# Fitting a helical minibinder to biphenyl 2,3-dioxygenase

The surface that the binder covered on this bacterial biphenyl 2,3-dioxygenase sequence was made of short stretches of strand and the loops around them. It combined acidic side chains, hydrophobic patches and exposed backbone.

Target: MSEFIKVATLDEIPLNARKLIEVEGFEIALFNLDGEIYAIENICTHDGGPLGEGTIVNGHEVECPRHGARFDIRTGAALCLPAFEPTNSYAVRVEGQDVLMESPV

Starting binder, 85 residues: SEREYYQERMKDVEKRIIELIEEGASKEELRDPIKEYFRLHKILPGYEEYRRIRKAIKEYFKEQREKRRREGGGSKGKKKKKKNQ

Predicted starting complex, target first:
Amino acid sequence: MSEFIKVATLDEIPLNARKLIEVEGFEIALFNLDGEIYAIENICTHDGGPLGEGTIVNGHEVECPRHGARFDIRTGAALCLPAFEPTNSYAVRVEGQDVLMESPV
Amino acid sequence: SEREYYQERMKDVEKRIIELIEEGASKEELRDPIKEYFRLHKILPGYEEYRRIRKAIKEYFKEQREKRRREGGGSKGKKKKKKNQ
């Protein structure tokens, strides 16, 4: 398991918003879902599309903008075709105003 | 064609990442090739190359951490108290 690193401050990710970041070369989408911060890679496992730029649906799912595959933001799980593999997700901790995420490497 | 050009670029980035891993590169050295891969994914559809690259990077850094623990004399893993007799 890799180390946790500071990737944002809490005020950068308002309630029900997202923030796209780069961490050690990887594009990560951070989502604030009702006060809890989640992290998934900005990649759809169907075709590599920019998953983190998708529409949030059903409160905790993101819909890839290319072909509409939906993923659970909290776990990275693929929820419908055309995707069937999960995208990578990362543990997040909030310490004070600091958002810490497990390193993707 | 434009598609073929970007497909070639993605293969080049994969090759570069593998070469860096074989050379024992740091995460800092791998950062830019990984960023280039994400840039290319905004242009071309495809996931299989990413799956291969991501697995290779994860395994590489896992092995590097295990080596550092053994060679650096980290105290965390040596918890067994042996009898001295």
């Amino acid at each position: 398991m890799s180390e946790f690193i500071k990737v944002a401050t809490l005020d950068e990710i308002p309630l029900n918003a997202r923030k796209l970041i780069e961490v050690e070369g990887f594009e990560i989408a951070l989502f604030n879902l009702d006060g809890e911060i989640y992290a998934i890679e900005n990649i759809c496992t169907h075709d590599g599309g920019p998953l983190g730029e998708g529409t949030i649906v059903n409160g905790h799912e993101v819909e890839c903008p290319r072909h509409g595959a939906r993923f659970d933001i909290r776990t990275g799980a693929a929820l419908c075709l055309p995707a069937f593999e999960p995208t990578n997700s990362y543990a997040v901790r909030v310490e004070g105003q600091d958002v810490l995420m497990e390193s993707p490497v | 064609s434009e598609r073929e050009y970007y497909q070639e670029r993605m293969k080049d980035v994969e090759k570069r990442i593998i070469e860096l891993i074989e050379e024992g590169a740091s995460k800092e050295e791998l950062r830019d090739p990984i960023k280039e891969y994400f840039r290319l994914h905004k242009i071309l559809p495809g996931y299989e190359e990413y799956r291969r690259i991501r697995k290779a990077i994860k395994e590489y850094f896992k092995e590097q951490r295990e080596k550092r623990r053994r060679e650096g004399g980290g105290s965390k893993g040596k918890k067994k108290k042996k009898k001295n007799q």

The binder's second helix lay along target residues Glu22 to Glu27, and its third faced target Phe26, Glu41, Ile43, Glu85 and Val105. Each mutant was made from the incumbent, the best design up to that point, and compared with it. All structures and binding changes were computed from predicted interfaces, and none was measured.

## 1. Gly46 to Ile, Arg51 to Lys

Binder Gly46, in the loop between these helices, made a backbone hydrogen bond with target Asp47, while Arg51 formed a salt bridge with target Glu85. The modelled interface deteriorated sharply, and the starting design was retained. Lysine kept the bridge, but isoleucine only grazed Asp47, suggesting that a bulky hydrocarbon suited this polar contact poorly.

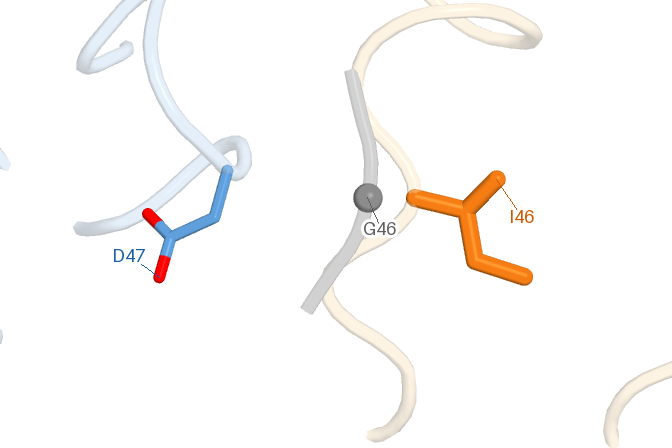
Gly46 to Ile near target Asp47, with the old side chain gray, the new one orange and target residues blue. Here and below, any dashes link polar atoms that lie close in one sampled model; the discussion ignores those that don't recur across predictions.

## 2. Lys35 to Leu, Tyr47 to Trp

The binder's Lys35 rested on target Glu22 and Gly25, and its Tyr47 on target Ile43, Thr45 and Asp47. The mutant ranked worse and was dropped. Leucine kept its neighbours, and tryptophan added a hydrogen bond to the target's Thr45 backbone, but binder Gly46 lost its bond to target Asp47. The larger ring may have displaced the loop.

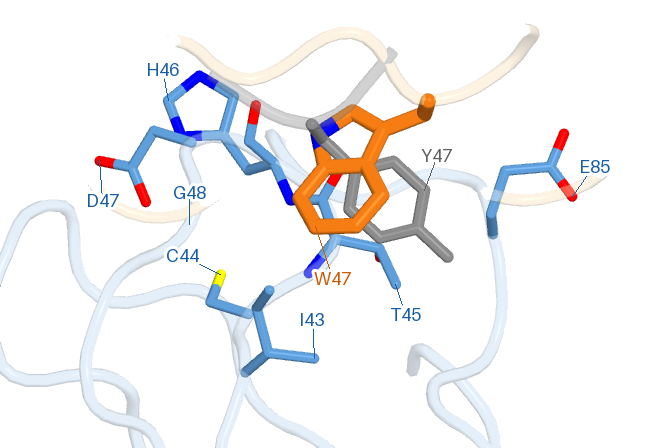
Tyr47 to Trp beside target residues Ile43 to Gly48 and Glu85.

## 3. Lys35 to Phe, Leu44 to Gln

Lys35 changed along with binder Leu44, which brushed target Asp47 and Arg66. A large predicted loss ruled the pair out. Phenylalanine still lay against target Glu22 and Gly25, whereas glutamine found no lasting partner. Removing a positive charge beside Glu22 may have contributed.

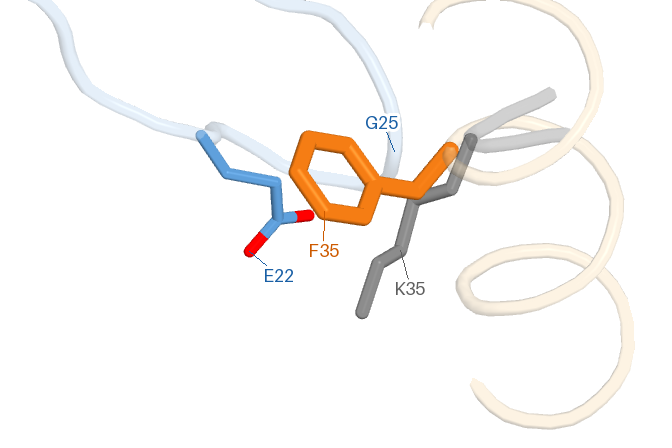
Lys35 to Phe beside target Glu22 and Gly25.

## 4. Ser26 to Thr, Lys42 to Arg

Binder Ser26 had no stable contact, and Lys42 paired with target Glu27. The modelled interface improved, making this mutant the incumbent. Arginine kept the salt bridge, hydrogen-bonded to the backbone of target Asn42, Gly48 and Gly49, and reached target Pro50 and Arg66. Its guanidinium group can donate hydrogen bonds in several directions, a likely source of the gain, although Thr26, still off the interface, was not tested separately.

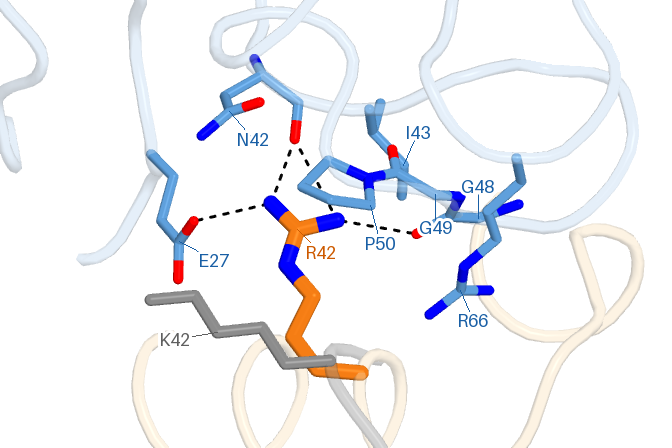
Lys42 to Arg among target Glu27, Asn42, Gly48, Gly49, Pro50 and Arg66.

## 5. Phe38 to Tyr, Arg54 to Asn

Binder Phe38 covered target Phe26, Glu27 and Ile43. Arg54 lay on target Phe26, paired with Glu41, and hydrogen-bonded to Tyr90 and the Pro104 backbone. The mutant ranked far worse and was discarded. No reliable binding mode emerged, plausibly because short, neutral asparagine could not replace arginine's network.

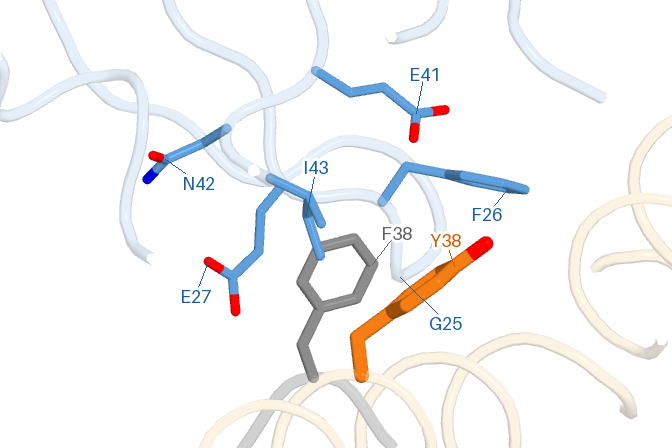
Phe38 to Tyr near target Phe26, Glu27 and Ile43.

## 6. Pro45 to Gly, Gly46 to Ile

Binder Pro45 skimmed target Asp47 and Arg66, and Gly46 now made backbone hydrogen bonds with target Asp47 and Gly48. The changes were predicted to be strongly deleterious and were not kept. Both bonds disappeared, as did the one from binder Arg42 to target Gly48. A flexible neighbour apparently did not make isoleucine acceptable.

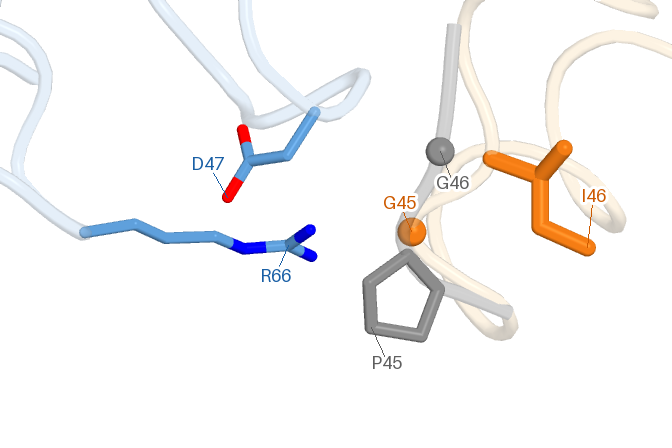
Pro45 to Gly and Gly46 to Ile near target Asp47 and Arg66.

## 7. Lys27 to Val, Arg54 to Trp

Binder Lys27 paired with target Glu3 and Glu24 and touched Val105, while Arg54 held its network around target Glu41. The predicted loss was large, and the incumbent stood. The mutant could not be placed with confidence, perhaps because both changes removed positive charges facing carboxylates.

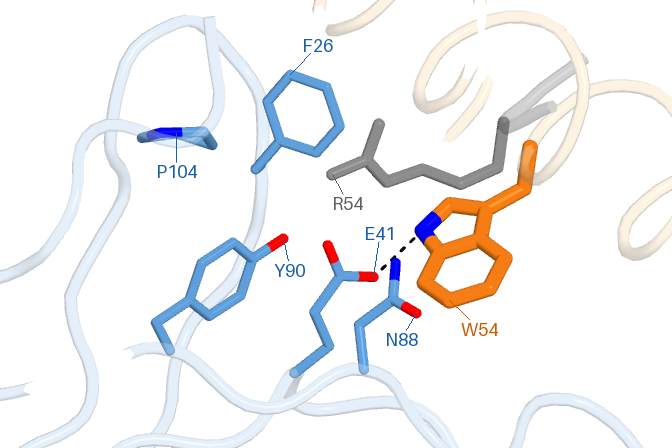
Arg54 to Trp near target Phe26, Glu41, Tyr90 and Pro104.

## 8. Phe38 to Lys, His41 to Val

Binder Phe38 lay over target Phe26, Glu27 and Ile43, and His41 grazed target Ile43 and Gly48. This pair was predicted to destabilize the complex greatly and was set aside. Lysine formed a salt bridge with target Glu27 but left Phe26, and binder Arg42 came close to target Arg66. Crowded positive charges may have outweighed the new bridge.

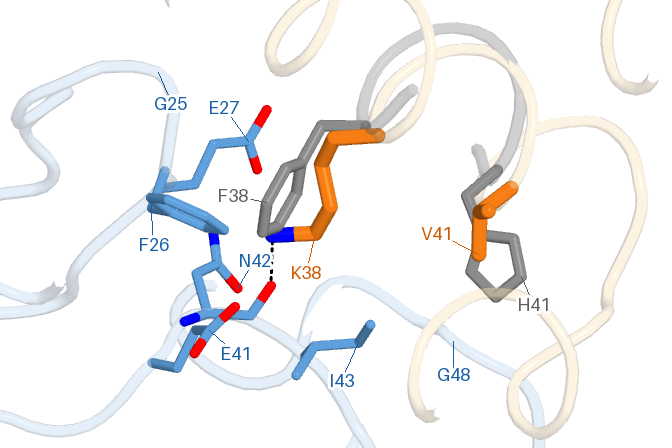
Phe38 to Lys and His41 to Val near target Phe26, Glu27, Ile43 and Gly48.

## 9. Phe38 to Ile, Arg42 to Phe

Phe38 changed together with binder Arg42, which linked target Glu27 to the backbone around Gly48. The mutant ranked far worse and went no further. Its placement was uncertain. Phenylalanine offers neither arginine's charge nor its side-chain hydrogen bonds, a likely cost that could not be separated from the effect of isoleucine.

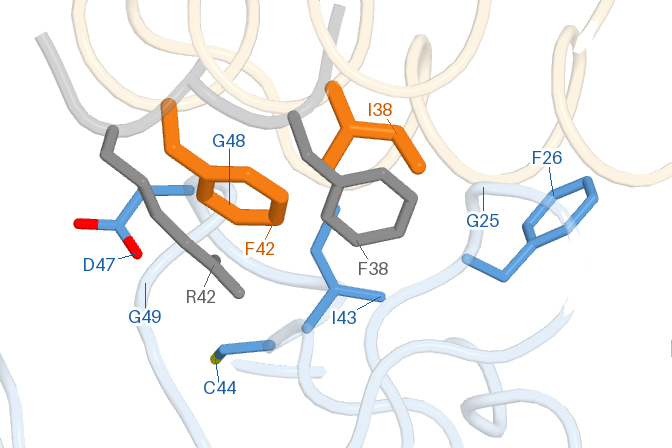
Arg42 to Phe and Phe38 to Ile, laid onto the earlier design's pose, near target Phe26, Ile43, Asp47 and Gly48.

## 10. Phe38 to Val, His41 to Val

Binder Phe38, on target Phe26, Glu27 and Ile43, was again replaced alongside the peripheral His41. A predicted gain made this the incumbent. Val38 touched only target Glu27, but binder Tyr50 gained contact with target Phe26, and Tyr47 reached target Asp47 and Glu85. Mutant 8 differed only at position 38, so valine was clearly favored over lysine there. Its small, neutral side chain may have let the third helix settle against the target.

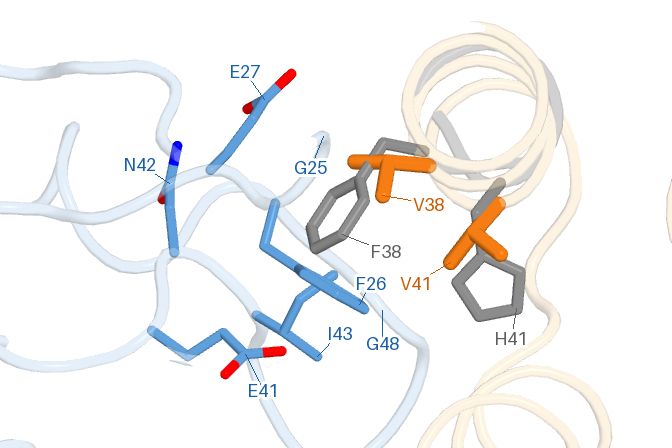
Phe38 to Val and His41 to Val near target Phe26, Glu27, Ile43 and Gly48.

## 11. Tyr47 to Glu, Arg51 to Ile

Binder Tyr47 lay on target Ile43, Thr45 and Asp47 and hydrogen-bonded to Glu85, the salt-bridge partner of binder Arg51. The modelled interface deteriorated severely, so neither change survived. Glutamate left Ile43 and sat beside Asp47, while isoleucine merely touched Thr45 and Glu85. Adding negative charge and removing positive charge probably clashed with this acidic patch.

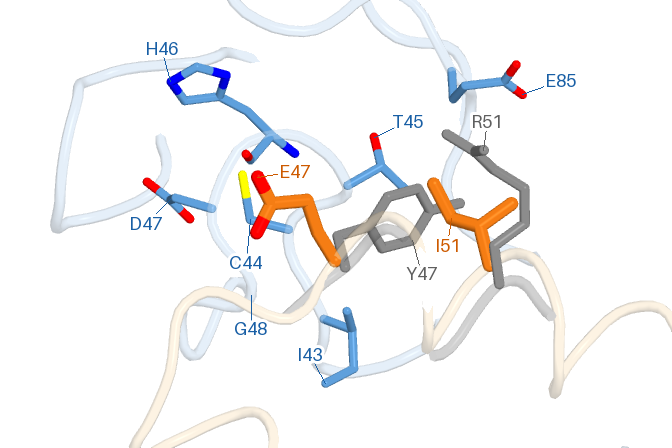
Tyr47 to Glu and Arg51 to Ile near target Ile43, Thr45, Asp47 and Glu85.

## 12. Pro45 to Gly, Gly46 to Thr

Binder Pro45 brushed target Asp47, with which Gly46 made a backbone hydrogen bond. The changes were predicted to stabilize the complex, and the mutant became the incumbent. The contacts did not explain this: both new residues touched the target only lightly, the backbone bond vanished, and binder Tyr47 lost its bond to target Glu85. Threonine, smaller and more polar than isoleucine, may have suited the loop better, though mutant 6 had a different background.

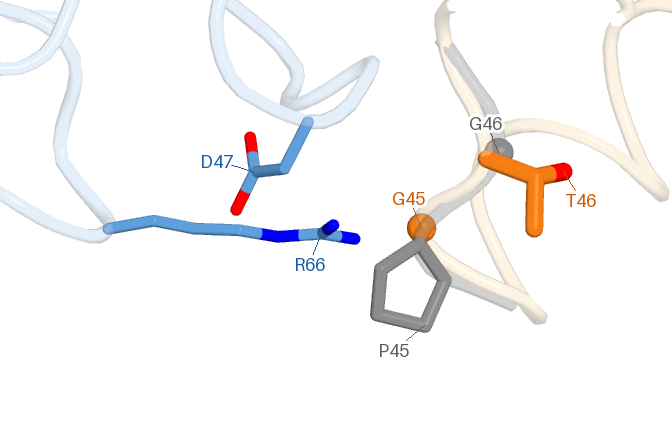
Pro45 to Gly and Gly46 to Thr near target Asp47 and Arg66.

## 13. Lys35 to Ala, Phe61 to Tyr

Binder Lys35 leaned on target Glu22 and Gly25, and Phe61 on target Val105. The pair was predicted to be deleterious and was rejected. Tyrosine kept its contact, but alanine no longer reached Glu22. Binder Arg31 switched from target Glu22 to Glu24, whose bridge with binder Lys27 broke. Lys35 may have helped organize these charges.

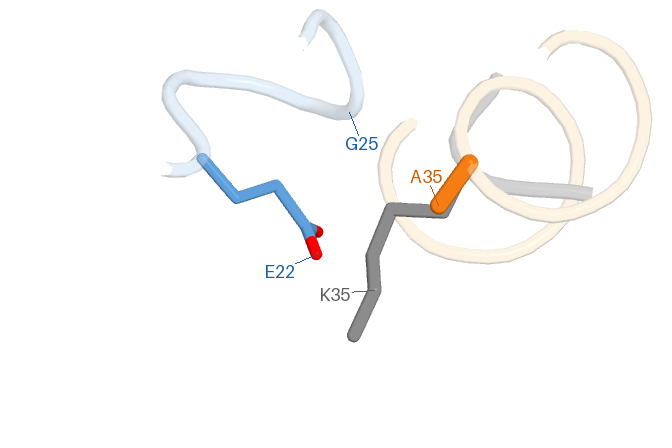
Lys35 to Ala beside target Glu22 and Gly25.

## 14. Glu8 to Arg, Arg51 to Lys

Binder Glu8, in the first helix, had no persistent target contact, and Arg51 paired with target Glu85. The changes were predicted to be neutral, leaving the incumbent in place. Arg8 stayed off the interface and lysine preserved the bridge. Either cation seemed adequate, which pointed to Ile46 as the likelier cause of the loss in mutant 1.

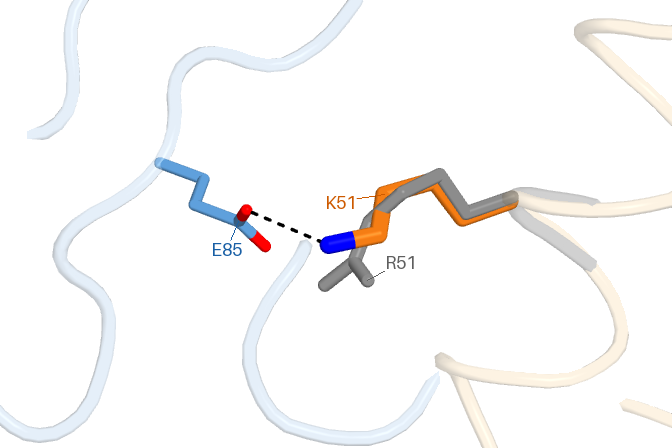
Arg51 to Lys beside target Glu85.

## 15. Tyr50 to Lys, Phe61 to Ile

Binder Tyr50 covered target Phe26 and Ile43 and hydrogen-bonded to Glu41, while Phe61 rested on target Val105. The mutant ranked far worse and was abandoned. No dependable arrangement was found, possibly because two aromatic contacts with hydrophobic surface were removed at once.

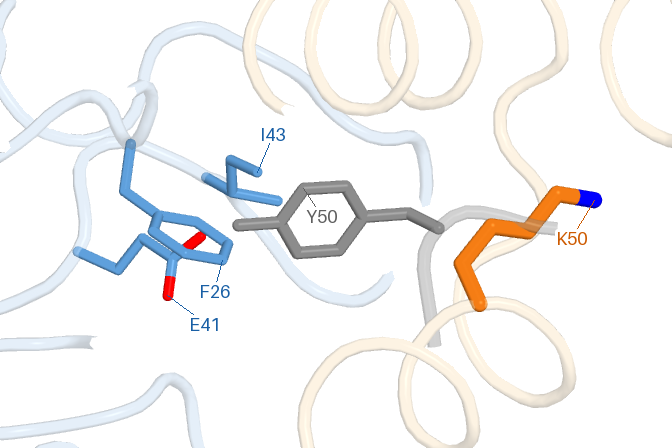
Tyr50 to Lys near target Phe26, Glu41 and Ile43.

## 16. Lys27 to Arg, Ile34 to Val

Binder Lys27 bridged target Glu3 and Glu24, and Ile34 sat against target Gly25 and Phe26. A predicted loss left the incumbent unchanged. Arginine touched Glu24 but made neither salt bridge. Val34 kept its neighbours, yet binder Val38 lost target Glu27, so the shorter side chain may have altered how the helix was seated.

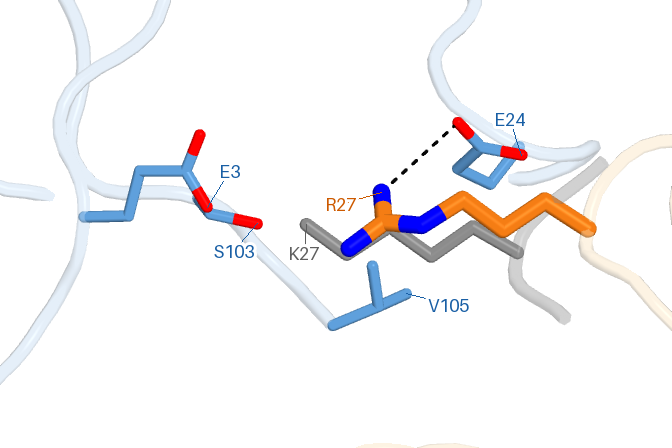
Lys27 to Arg near target Glu3, Glu24, Ser103 and Val105.

## 17. Lys27 to Arg, Tyr50 to Leu

The same change at Lys27 accompanied one at binder Tyr50, which contacted target Phe26, Ile43 and Glu41. This mutant ranked about level and was not adopted. Arginine now kept both salt bridges and hydrogen-bonded to target Ser103, casting suspicion on Val34 in mutant 16. Leucine retained target Phe26, and binder Tyr47 took over the bond to target Glu41, perhaps compensating for the missing hydroxyl.

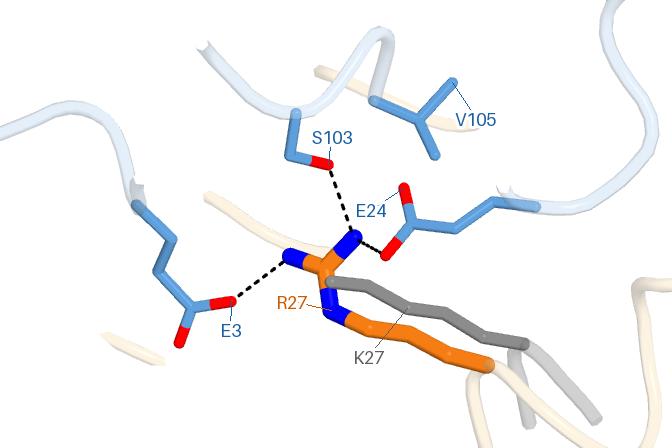
Lys27 to Arg, in the mutant carrying Leu50, near target Glu3, Glu24, Ser103 and Val105.

## 18. Tyr50 to Lys, Arg54 to Glu

Binder Tyr50 and Arg54 both engaged target Phe26 and Glu41. The modelled interface deteriorated sharply, and the incumbent remained. Lysine paired with Glu41 but left Phe26, as did binder Ile57. Glutamate hydrogen-bonded to target Asn88 but lost the bonds to Tyr90 and Pro104 and sat near Glu41. Repulsion and poorer packing probably outweighed the new bonds.

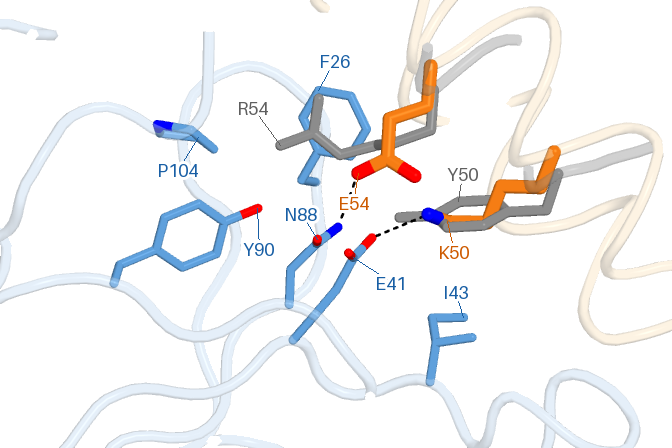
Arg54 to Glu and Tyr50 to Lys near target Phe26, Glu41, Ile43, Asn88, Tyr90 and Pro104.

## 19. Lys27 to Tyr, Arg42 to Val

Binder Lys27 paired with target Glu3 and Glu24, and Arg42 with target Glu27 and the nearby backbone. The predicted loss was large, and the mutant was discarded. Tyrosine only rested on Glu24, while valine kept just a backbone hydrogen bond with target Arg66. Losing salt bridges at both positions was the likely cause.

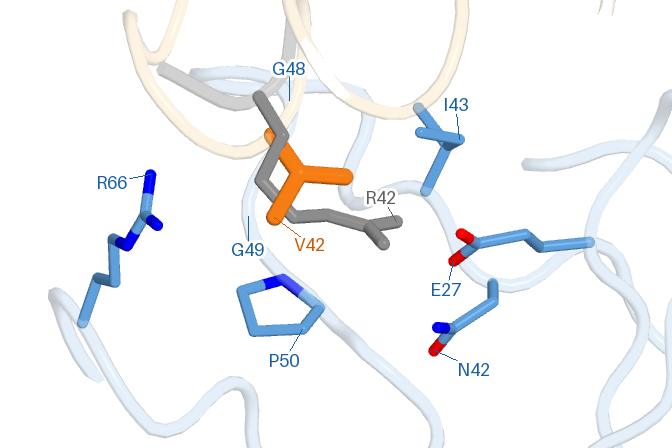
Arg42 to Val among target Glu27, Asn42, Gly48, Pro50 and Arg66.

## What the target favored

Mutant 12 was the best design overall, ranking far better than the start, with a confidently predicted interface. It carried Ser26 to Thr, Phe38 to Val, His41 to Val, Lys42 to Arg, Pro45 to Gly and Gly46 to Thr.

Final binder: SEREYYQERMKDVEKRIIELIEEGATKEELRDPIKEYVRLVRILGTYEEYRRIRKAIKEYFKEQREKRRREGGGSKGKKKKKKNQ

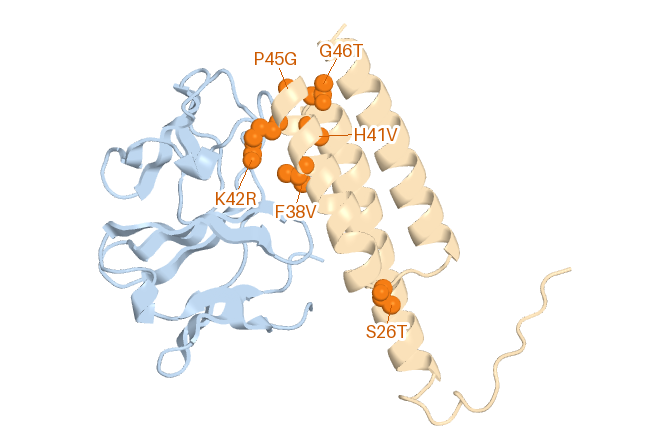
The final complex, with the target pale blue, the binder pale orange and side chains that differ from the start as orange spheres.

The predictions favored positive side chains facing the target's glutamates. Binder Arg42 at target Glu27 and Arg54 at target Glu41 combined salt bridges with several hydrogen bonds. Lysine or arginine could serve at binder position 27, facing target Glu3 and Glu24, and at 51, facing target Glu85. Binder Arg31 and Lys35 attended target Glu22, and every mutant lacking Lys35 ranked worse.

Between these charges, the predictions favored hydrophobic cover: binder Ile34, Tyr50 and Ile57 on target Phe26, Tyr47 on target Ile43, and Phe61 on target Val105. Leucine was tolerated at binder position 50, while small residues suited position 38 (valine) and the loop (Gly45 with Thr46).

Since changes came in pairs, individual blame remained an inference. The predictions argued against removing the binder's cations at 27, 42 or 54, placing glutamate at 47 or 54, putting isoleucine at 46, and introducing lysine at 38 or 50, even where it made a new salt bridge.